Side-chain choices in a minibinder against a YjjG family nucleotidase

The starting design is a helical minibinder of 66 residues, modelled with its second and third helices lying against a noncanonical pyrimidine nucleotidase of the YjjG family. Plausible as they may look, the structures and binding effects described here all come from computation, and none has been measured.

Target sequence: MYKYILCDLDNTILDFKKGEETAIKHVFESEGVTFSDELYTRYHDINVGLWRELEAGRVDKHHVLTYRFEIFFKTLGIDVDGAVKEQIFREHINNSHELVDGALQFLDYLKGKGYILCTATNGVFYTQMKRMKDAGILDYFSHHFISEEIGYEKPHHNFFKHCIETLEVKDLSEVLMIGDTYTSDIIGAHQFGIDSCYYGVRQVDATYHIEKLEEIKSIL

Starting binder sequence: QRLTEAQKDVIYKGPAIALYERLVRKHGRSGKPVVQLFLRFARKLIRQRKFGQAYQNLRLMEEHFK

Here is the predicted structure of the unmutated complex.
């Protein structure tokens, strides 16, 4: 019987994709670059690659957040200060707080059932806290596990270890991780010994699978 | 207005420490984990001399808890 819900934030509760695309458009425009799907895909590949390096412990977060822009713009022959571009990106993403469809009903349901709700998110502390506050969801959660504060990212063992120790969990079978990212959320949970609920349309090896947040009522 | 992080850390040293101390006095005995999380992270930033970020997070905390 589950007692603790570890809930991913971006693209599970908050619509990060919409916010990110808008923020990236502004970063491109700051150098006179017109947004296109091709250029966004190029940026995205660079960003994903750098986040994988961070998850492997080979670079720090500051490196990821600044060098992704320096690398990207270099492919266009443009030299930029990555810290300046990060400031532009951060300003826009901090003000992005659109909810995933059904997120409020999902949170209301789980809270009404008496689960201990916690966020478990990779990201910048201020960004995640501000976006949750502006979306009106910050107080649904008794705990916020944010990688910048913890010092480790999902799927790292130490991220989940911190969650379990902070909550003083005595039995890992009481914990369910809910998220949209197979590698960080689902594999990360399973490698630590926690059940998972995958939110998405892909066929993945998770304990539970939902395609719409309302389907959680069939599980919890 | 686009200050560098180093410039913010100089400008906000006094303000960050003052706001931290005031919010500890007002909220430091709260049983709410989110309050303790804000204060713990702000203290970490102050120890790292990241005063701009500390001030920004403390202002967010203050706004949220009125």
């Amino acid at each position: 019987m589950y007692k603790y819900i570890l809930c991913d934030l971006d693209n599970t509760i908050l619509d990060f994709k919409k916010g990110e695309e808008t923020a990236i458009k502004h970063v491109f425009e700051s150098e006179g670059v017109t947004f296109s799907d091709e250029l966004y895909t190029r940026y995205h590949d660079i960003n994903v690659g750098l986040w994988r390096e961070l998850e492997a412990g080979r670079v720090d977060k500051h490196h990821v957040l600044t060098y992704r822009f320096e690398i990207f713009f270099k492919t266009l022959g443009i030299d930029v200060d990555g810290a300046v571009k990060e400031q532009i990106f951060r300003e826009h993403i901090n003000n992005s707080h659109e909810l995933v469809d059904g997120a409020l009903q999902f949170l209301d349901y789980l809270k009404g059932k008496g689960y201990i709700l916690c966020t478990a998110t990779n990201g910048v502390f201020y960004t995640q806290m501000k976006r949750m506050k502006d979306a009106g969801i910050l107080d649904y959660f008794s705990h916020h596990f944010i990688s910048e504060e913890i010092g480790y990212e999902k799927p790292h063992h130490n991220f989940f270890k911190h969650c379990i120790e902070t909550l003083e969990v005595k039995d890992l079978s009481e914990v369910l991780m809910i998220g949209d990212t197979y590698t960080s959320d689902i594999i990360g949970a399973h490698q630590f010994g926690i059940d998972s609920c995958y939110y998405g349309v892909r066929q993945v090896d998770a304990t539970y699978h939902i395609e719409k947040l309302e389907e959680i009522k069939s599980i919890l | 207005q686009r200050l560098t992080e180093a410039q913010k850390d100089v400008i906000y040293k006094g303000p960050a420490i003052a706001l931290y101390e005031r919010l500890v006095r007002k909220h430091g005995r709260s049983g709410k984990p989110v309050v303790q999380l804000f204060l713990r992270f702000a203290r970490k930033l102050i120890r790292q001399r990241k005063f701009g970020q500390a001030y920004q997070n403390l202002r967010l905390m203050e706004e949220h808890f009125k």

Binder helix 2 runs across a mixed surface. Its P33 and V34 rest on the target's strand residues H143 and H144, while L37, F38 and F41 gather around target F125. Binder R40 and K44 make polar contacts with target E149. Helix 3 brings Q56, N57 and L60 against target Y126 and ends with H64 near target D139. Close to the binder's N terminus, R2 leans on target Q87.

Each step makes a substitution in the binder and compares the result with the working design, meaning the best one found so far.

The first step, P33A, gives a predicted loss. Proline in binder helix 2 packs against target H143, whereas the alanine variant cannot be placed on the target with confidence. Alanine offers less surface and lacks the ring that restrains the backbone, and either difference could matter near the start of a helix. Proline stays.

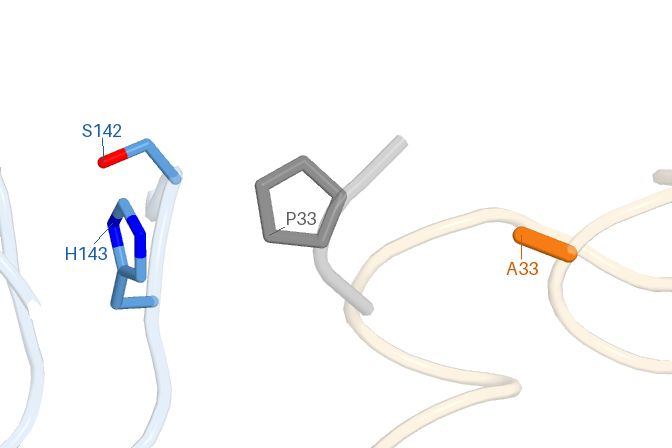
P33A is laid onto the earlier design's pose near target S142 and H143, with the old side chain in gray, the new one in orange and target residues in blue. Each close-up shows one of several predicted models, with close polar atoms joined by dashes; the discussion ignores those that don't recur across predictions.

N57F also brings a predicted loss. The asparagine in helix 3 lies against target F125 and Y126, and with phenylalanine there the binding mode becomes uncertain. Two aromatic neighbors might seem to invite a third ring, but a space that suits a small amide may not hold one.

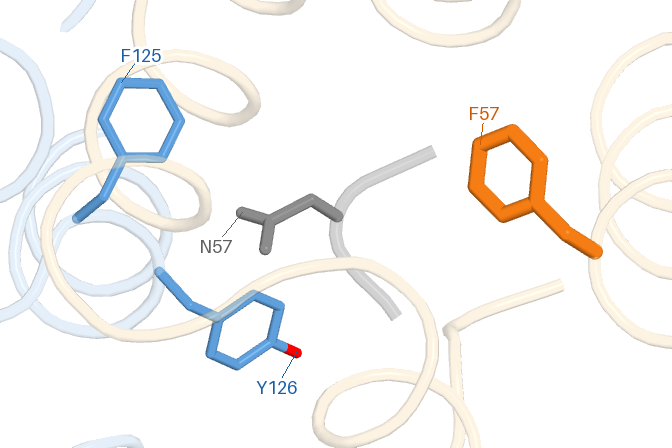
N57F is overlaid on the earlier pose beside target F125 and Y126.

With K8E, the result is a large predicted gain. The lysine in helix 1 only grazes target Q87, and the glutamate makes no lasting contact with the target, so the contacts do not explain the change. The binder is rich in lysine and arginine, and reversing one charge may ease repulsion within it, though that is an inference. K8E enters the working design.

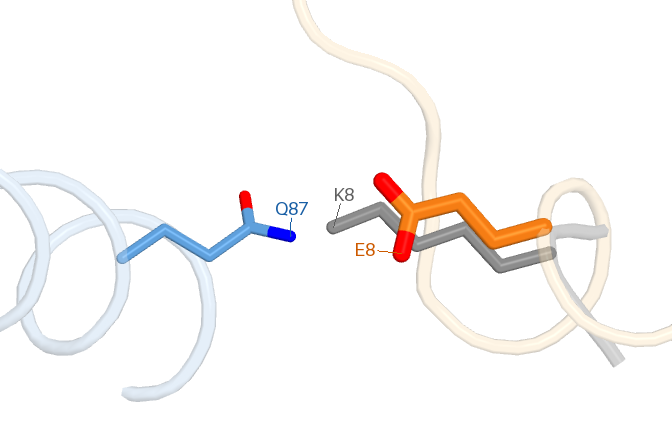
K8E is shown with target Q87.

A large predicted loss follows F38M. Phenylalanine in helix 2 packs on target F125 and M129, and the methionine variant yields no reliable model of the complex. Methionine is still hydrophobic, but a flexible chain is probably a poor stand-in for a broad, rigid ring on this patch. The substitution is dropped.

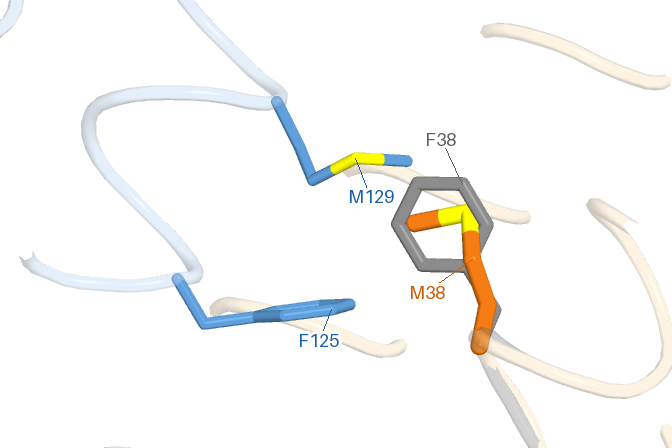
F38M is shown with target F125 and M129.

N57D produces a large predicted loss. The asparagine's packing against target F125 and Y126 gives way to an uncertain pose. Aspartate is nearly the same size, so the likely cost is placing a negative charge against aromatic rings, partly out of water. Together with N57F, this suggests that the position needs to be both compact and neutral.

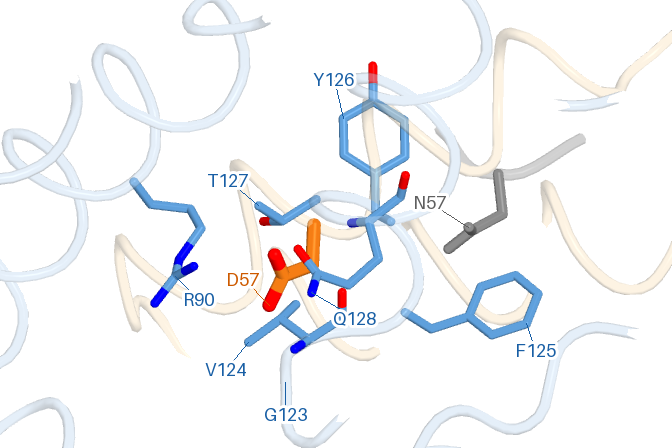
N57D is laid onto the earlier pose near target residues including V124, F125, Y126 and T127.

For H64N, the outcome is a predicted loss. At the end of helix 3, histidine packs on target K133 and L138 and forms a hydrogen bond with D139. Asparagine keeps only the contact with K133. Although an amide can donate hydrogen bonds, this one appears to lack the reach and flat surface that let histidine serve both a polar and a nonpolar neighbor. Histidine is retained.

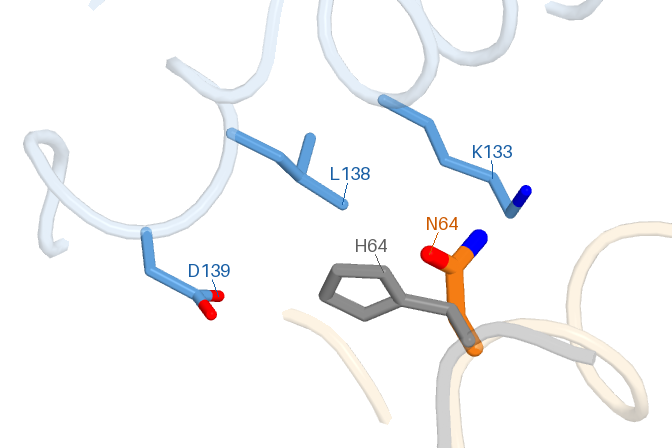
H64N is shown with target K133, L138 and D139.

Q53W leads to a large predicted loss. The glutamine in helix 3 only brushes target E148, yet the tryptophan variant has no dependable placement on the target. A light contact does not guarantee spare room. The bulky indole may crowd the interface or disturb the binder's own helices, and it makes a poor partner for a carboxylate that needs water around it.

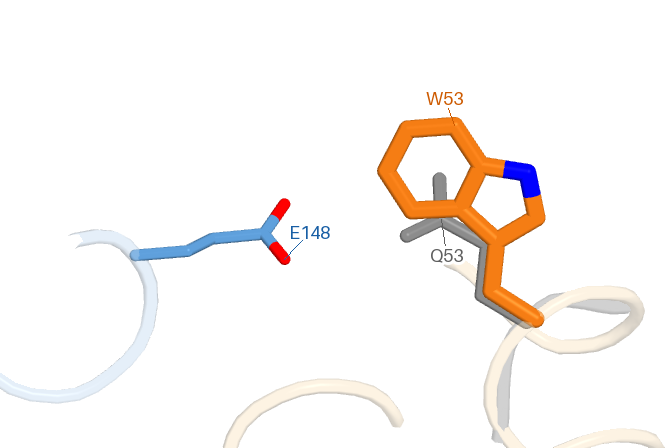
Q53W is overlaid on the earlier pose next to target E148.

L60D comes out as a large predicted loss. Leucine in helix 3 sits among target Y126, M129, K130 and K133, and with aspartate the complex is no longer modelled confidently. The two lysines might suggest an acidic partner, but much of a lysine side chain is hydrocarbon. The site seems to behave as a nonpolar hollow, where a short carboxylate would give up both packing and hydration.

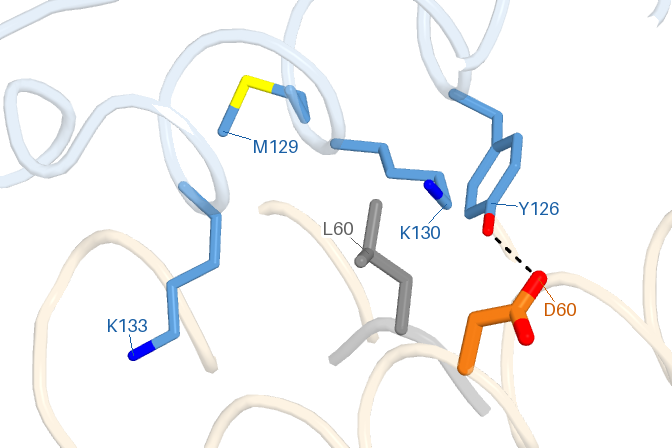
L60D is shown among target Y126, M129, K130 and K133.

Next comes P33T, with a large predicted loss. Proline's contact with target H143 is again replaced by an ill-defined pose. Threonine has more bulk than alanine and does not rescue the position. Since both replacements open the ring, proline's particular shape or its hold on the backbone is the likelier requirement.

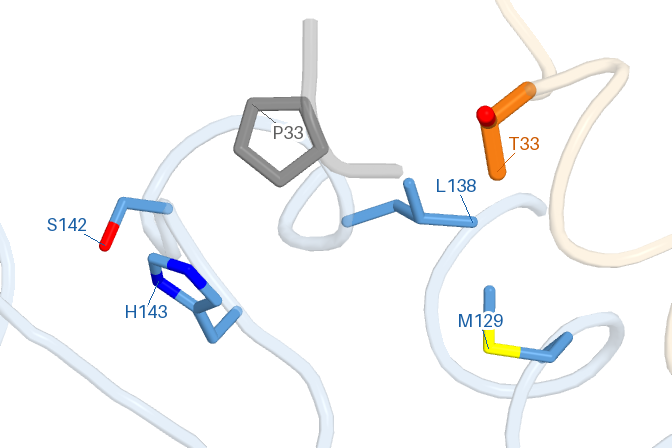
P33T is laid onto the earlier pose near target M129, L138, S142 and H143.

F38L results in a large predicted loss. Where phenylalanine covers target F125 and M129, leucine leaves the binder without a convincing placement. As with methionine, keeping the side chain nonpolar is not enough in this design, which points to the size and flatness of the ring.

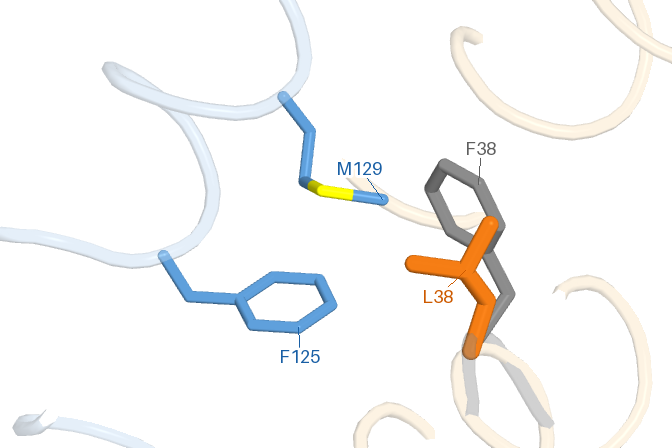
F38L is overlaid on the earlier pose with target F125 and M129.

The outcome of L3I is a large predicted loss. L3, in the binder's N-terminal loop, forms a hydrogen bond to target Q87 through its backbone, and the isoleucine variant gives no trustworthy pose. Isoleucine has the same backbone atoms, so the contact alone does not account for this. Branching nearer the backbone might shift the loop, but that is a tentative explanation.

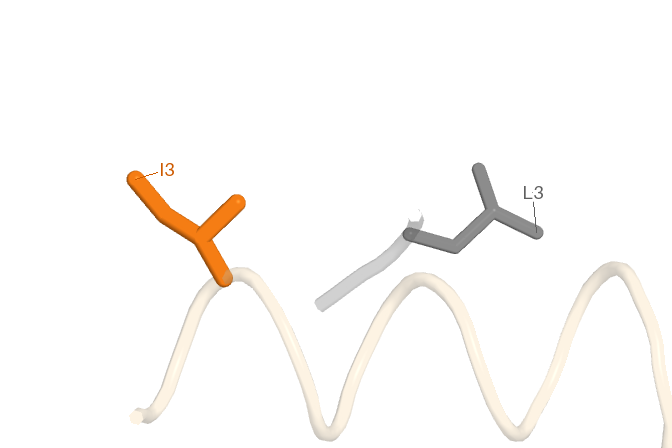
L3I is laid onto the earlier pose, with no target residue close enough to be drawn.

K44Y carries a large predicted loss. The lysine in helix 2 forms a hydrogen bond to the backbone of target E149, and with tyrosine the binder's position is unresolved. A flexible, positively charged side chain suits the acidic edge formed by target E148 and E149. Tyrosine can donate a hydrogen bond too, but it removes the charge and probably cannot aim its hydroxyl at the same spot. The working design still differs from the start only by K8E.

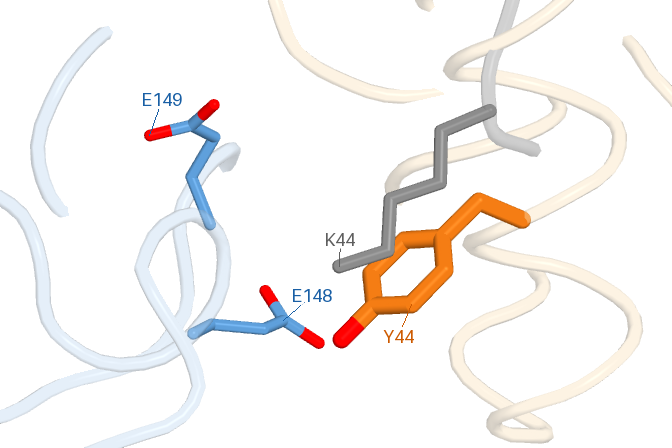
K44Y is overlaid on the earlier pose beside target E148 and E149.

R59E yields a large predicted gain. Neither arginine nor glutamate at this position in helix 3 holds a steady contact with the target, so direct interactions offer no explanation. Like K8E, it turns a positive charge negative on a very basic binder, which may favor the fold or alter longer-range electrostatics. The working design now carries K8E/R59E.

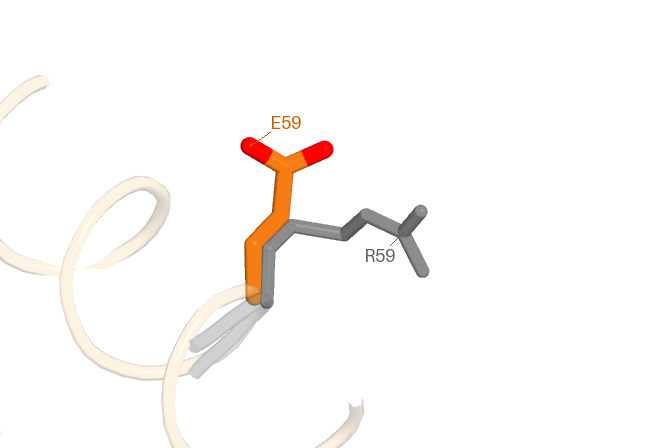
R59E is shown in close-up, with no target residue near enough to appear.

V34I leaves the prediction essentially unchanged. Valine in helix 2 packs on target H144, and isoleucine keeps that contact while also reaching M129 and L138. Elsewhere, binder R2 picks up a contact with target I88. There seems to be room for the extra carbon, but touching more residues does not by itself make a better design. Valine remains.

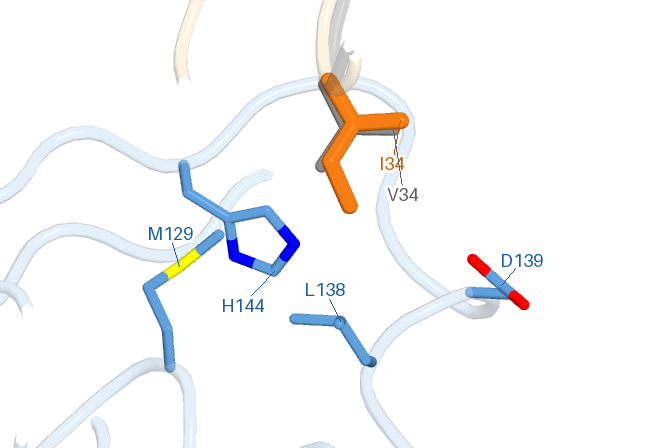
V34I is shown with target M129, L138, D139 and H144.

F38M, now made on the K8E/R59E design, gives a predicted loss. This time the complex is defined well enough to show what changes. Phenylalanine touches both target F125 and M129, methionine touches only M129, and binder N57 loses its own contact with F125 as well. The ring therefore seems to help seat both binder helices around F125, and it is kept.

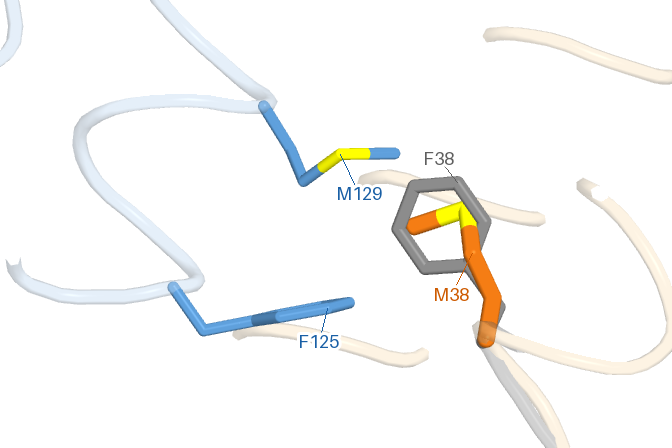
F38M is shown against target F125 and M129.

Repeating L3I on this working design makes no appreciable difference to the prediction. Leucine's backbone hydrogen bond to target Q87 fades to a glancing contact with isoleucine. The earlier large loss thus cannot mean that leucine is always required. The design with R59E may simply hold its pose well enough to absorb a small disturbance at the edge. With nothing gained, leucine stays.

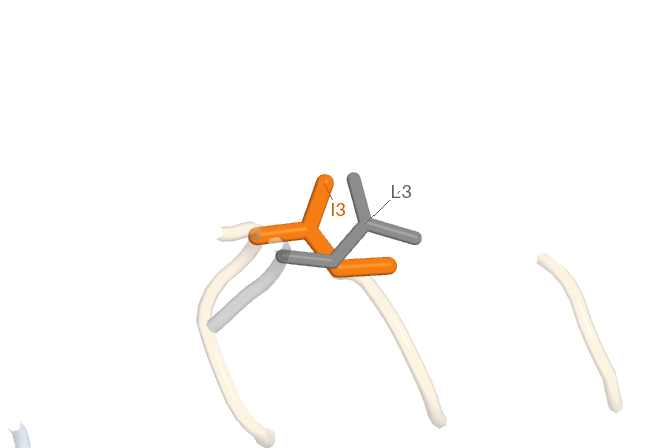
L3I is shown in close-up, with no target residue within drawing range.

F38L on the same background is a predicted loss. Leucine packs on target F125 and M129 just as phenylalanine does, so the identity of the partners does not explain it. Presumably the smaller side chain covers them less fully. Both aliphatic replacements cost less here than they did before R59E, but neither matches the ring in either setting.

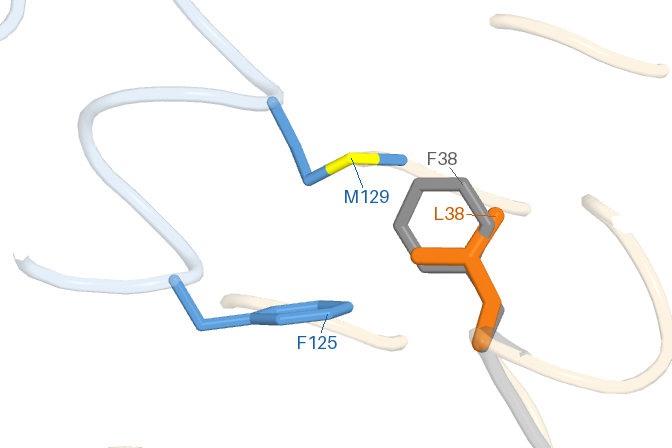
F38L is shown against target F125 and M129.

K32N brings a predicted gain. This residue lies in the loop just before binder P33, and neither lysine nor asparagine keeps a contact with the target, so the cause is not evident at the interface. Asparagine often caps the start of a helix, and it also removes another positive charge. Either could contribute, and K32N is carried forward.

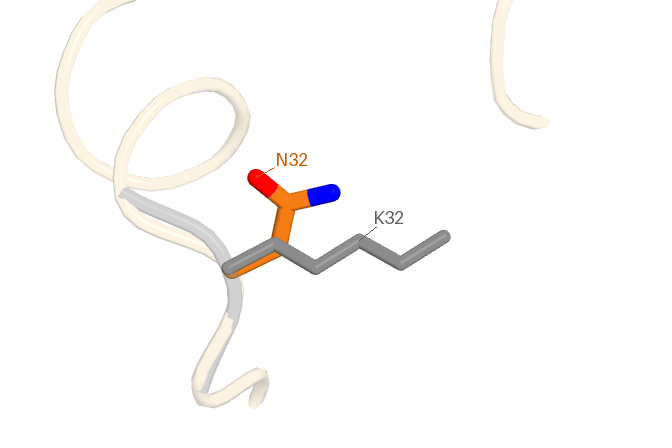
K32N is shown in close-up, with no target residue close enough to be included.

The best design overall is K8E/K32N/R59E, a large predicted gain over the start, with a confidently modelled interface. It preserves the original packing of helices 2 and 3. In this model, binder R2 also forms a salt bridge with target E91 and binder E63 rests against target K133, though neither contact can be assigned to a single substitution.

Final binder sequence: QRLTEAQEDVIYKGPAIALYERLVRKHGRSGNPVVQLFLRFARKLIRQRKFGQAYQNLELMEEHFK

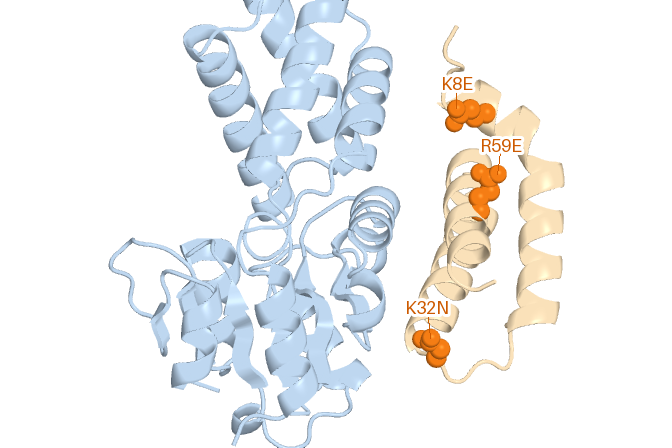
The whole final complex is shown with the target in pale blue, the binder in pale orange and the side chains that differ from the start as orange spheres.

The predictions favor a binder that covers the target's F125, Y126 and M129 with closely fitting side chains. That means an aromatic ring at binder position 38, a nonpolar leucine at 60 and a compact, neutral amide at 57. L37 and F41 complete this patch in the models, although neither was varied. Around it, the favored residues are proline at 33 against target H143, valine or isoleucine at 34 against H144, lysine at 44 alongside the untested R40 at the acidic E149 edge, and histidine at 64 reaching L138 and D139.

The predictions disfavor aspartate at binder positions 57 and 60, bulky aromatics at 44, 53 and 57, and aliphatic stand-ins for F38. Every gain comes from replacing a lysine or arginine that has little or no contact with the target. For this basic binder, the computed preference is to keep the contacting residues intact and use acidic or neutral side chains at positions 8, 32 and 59.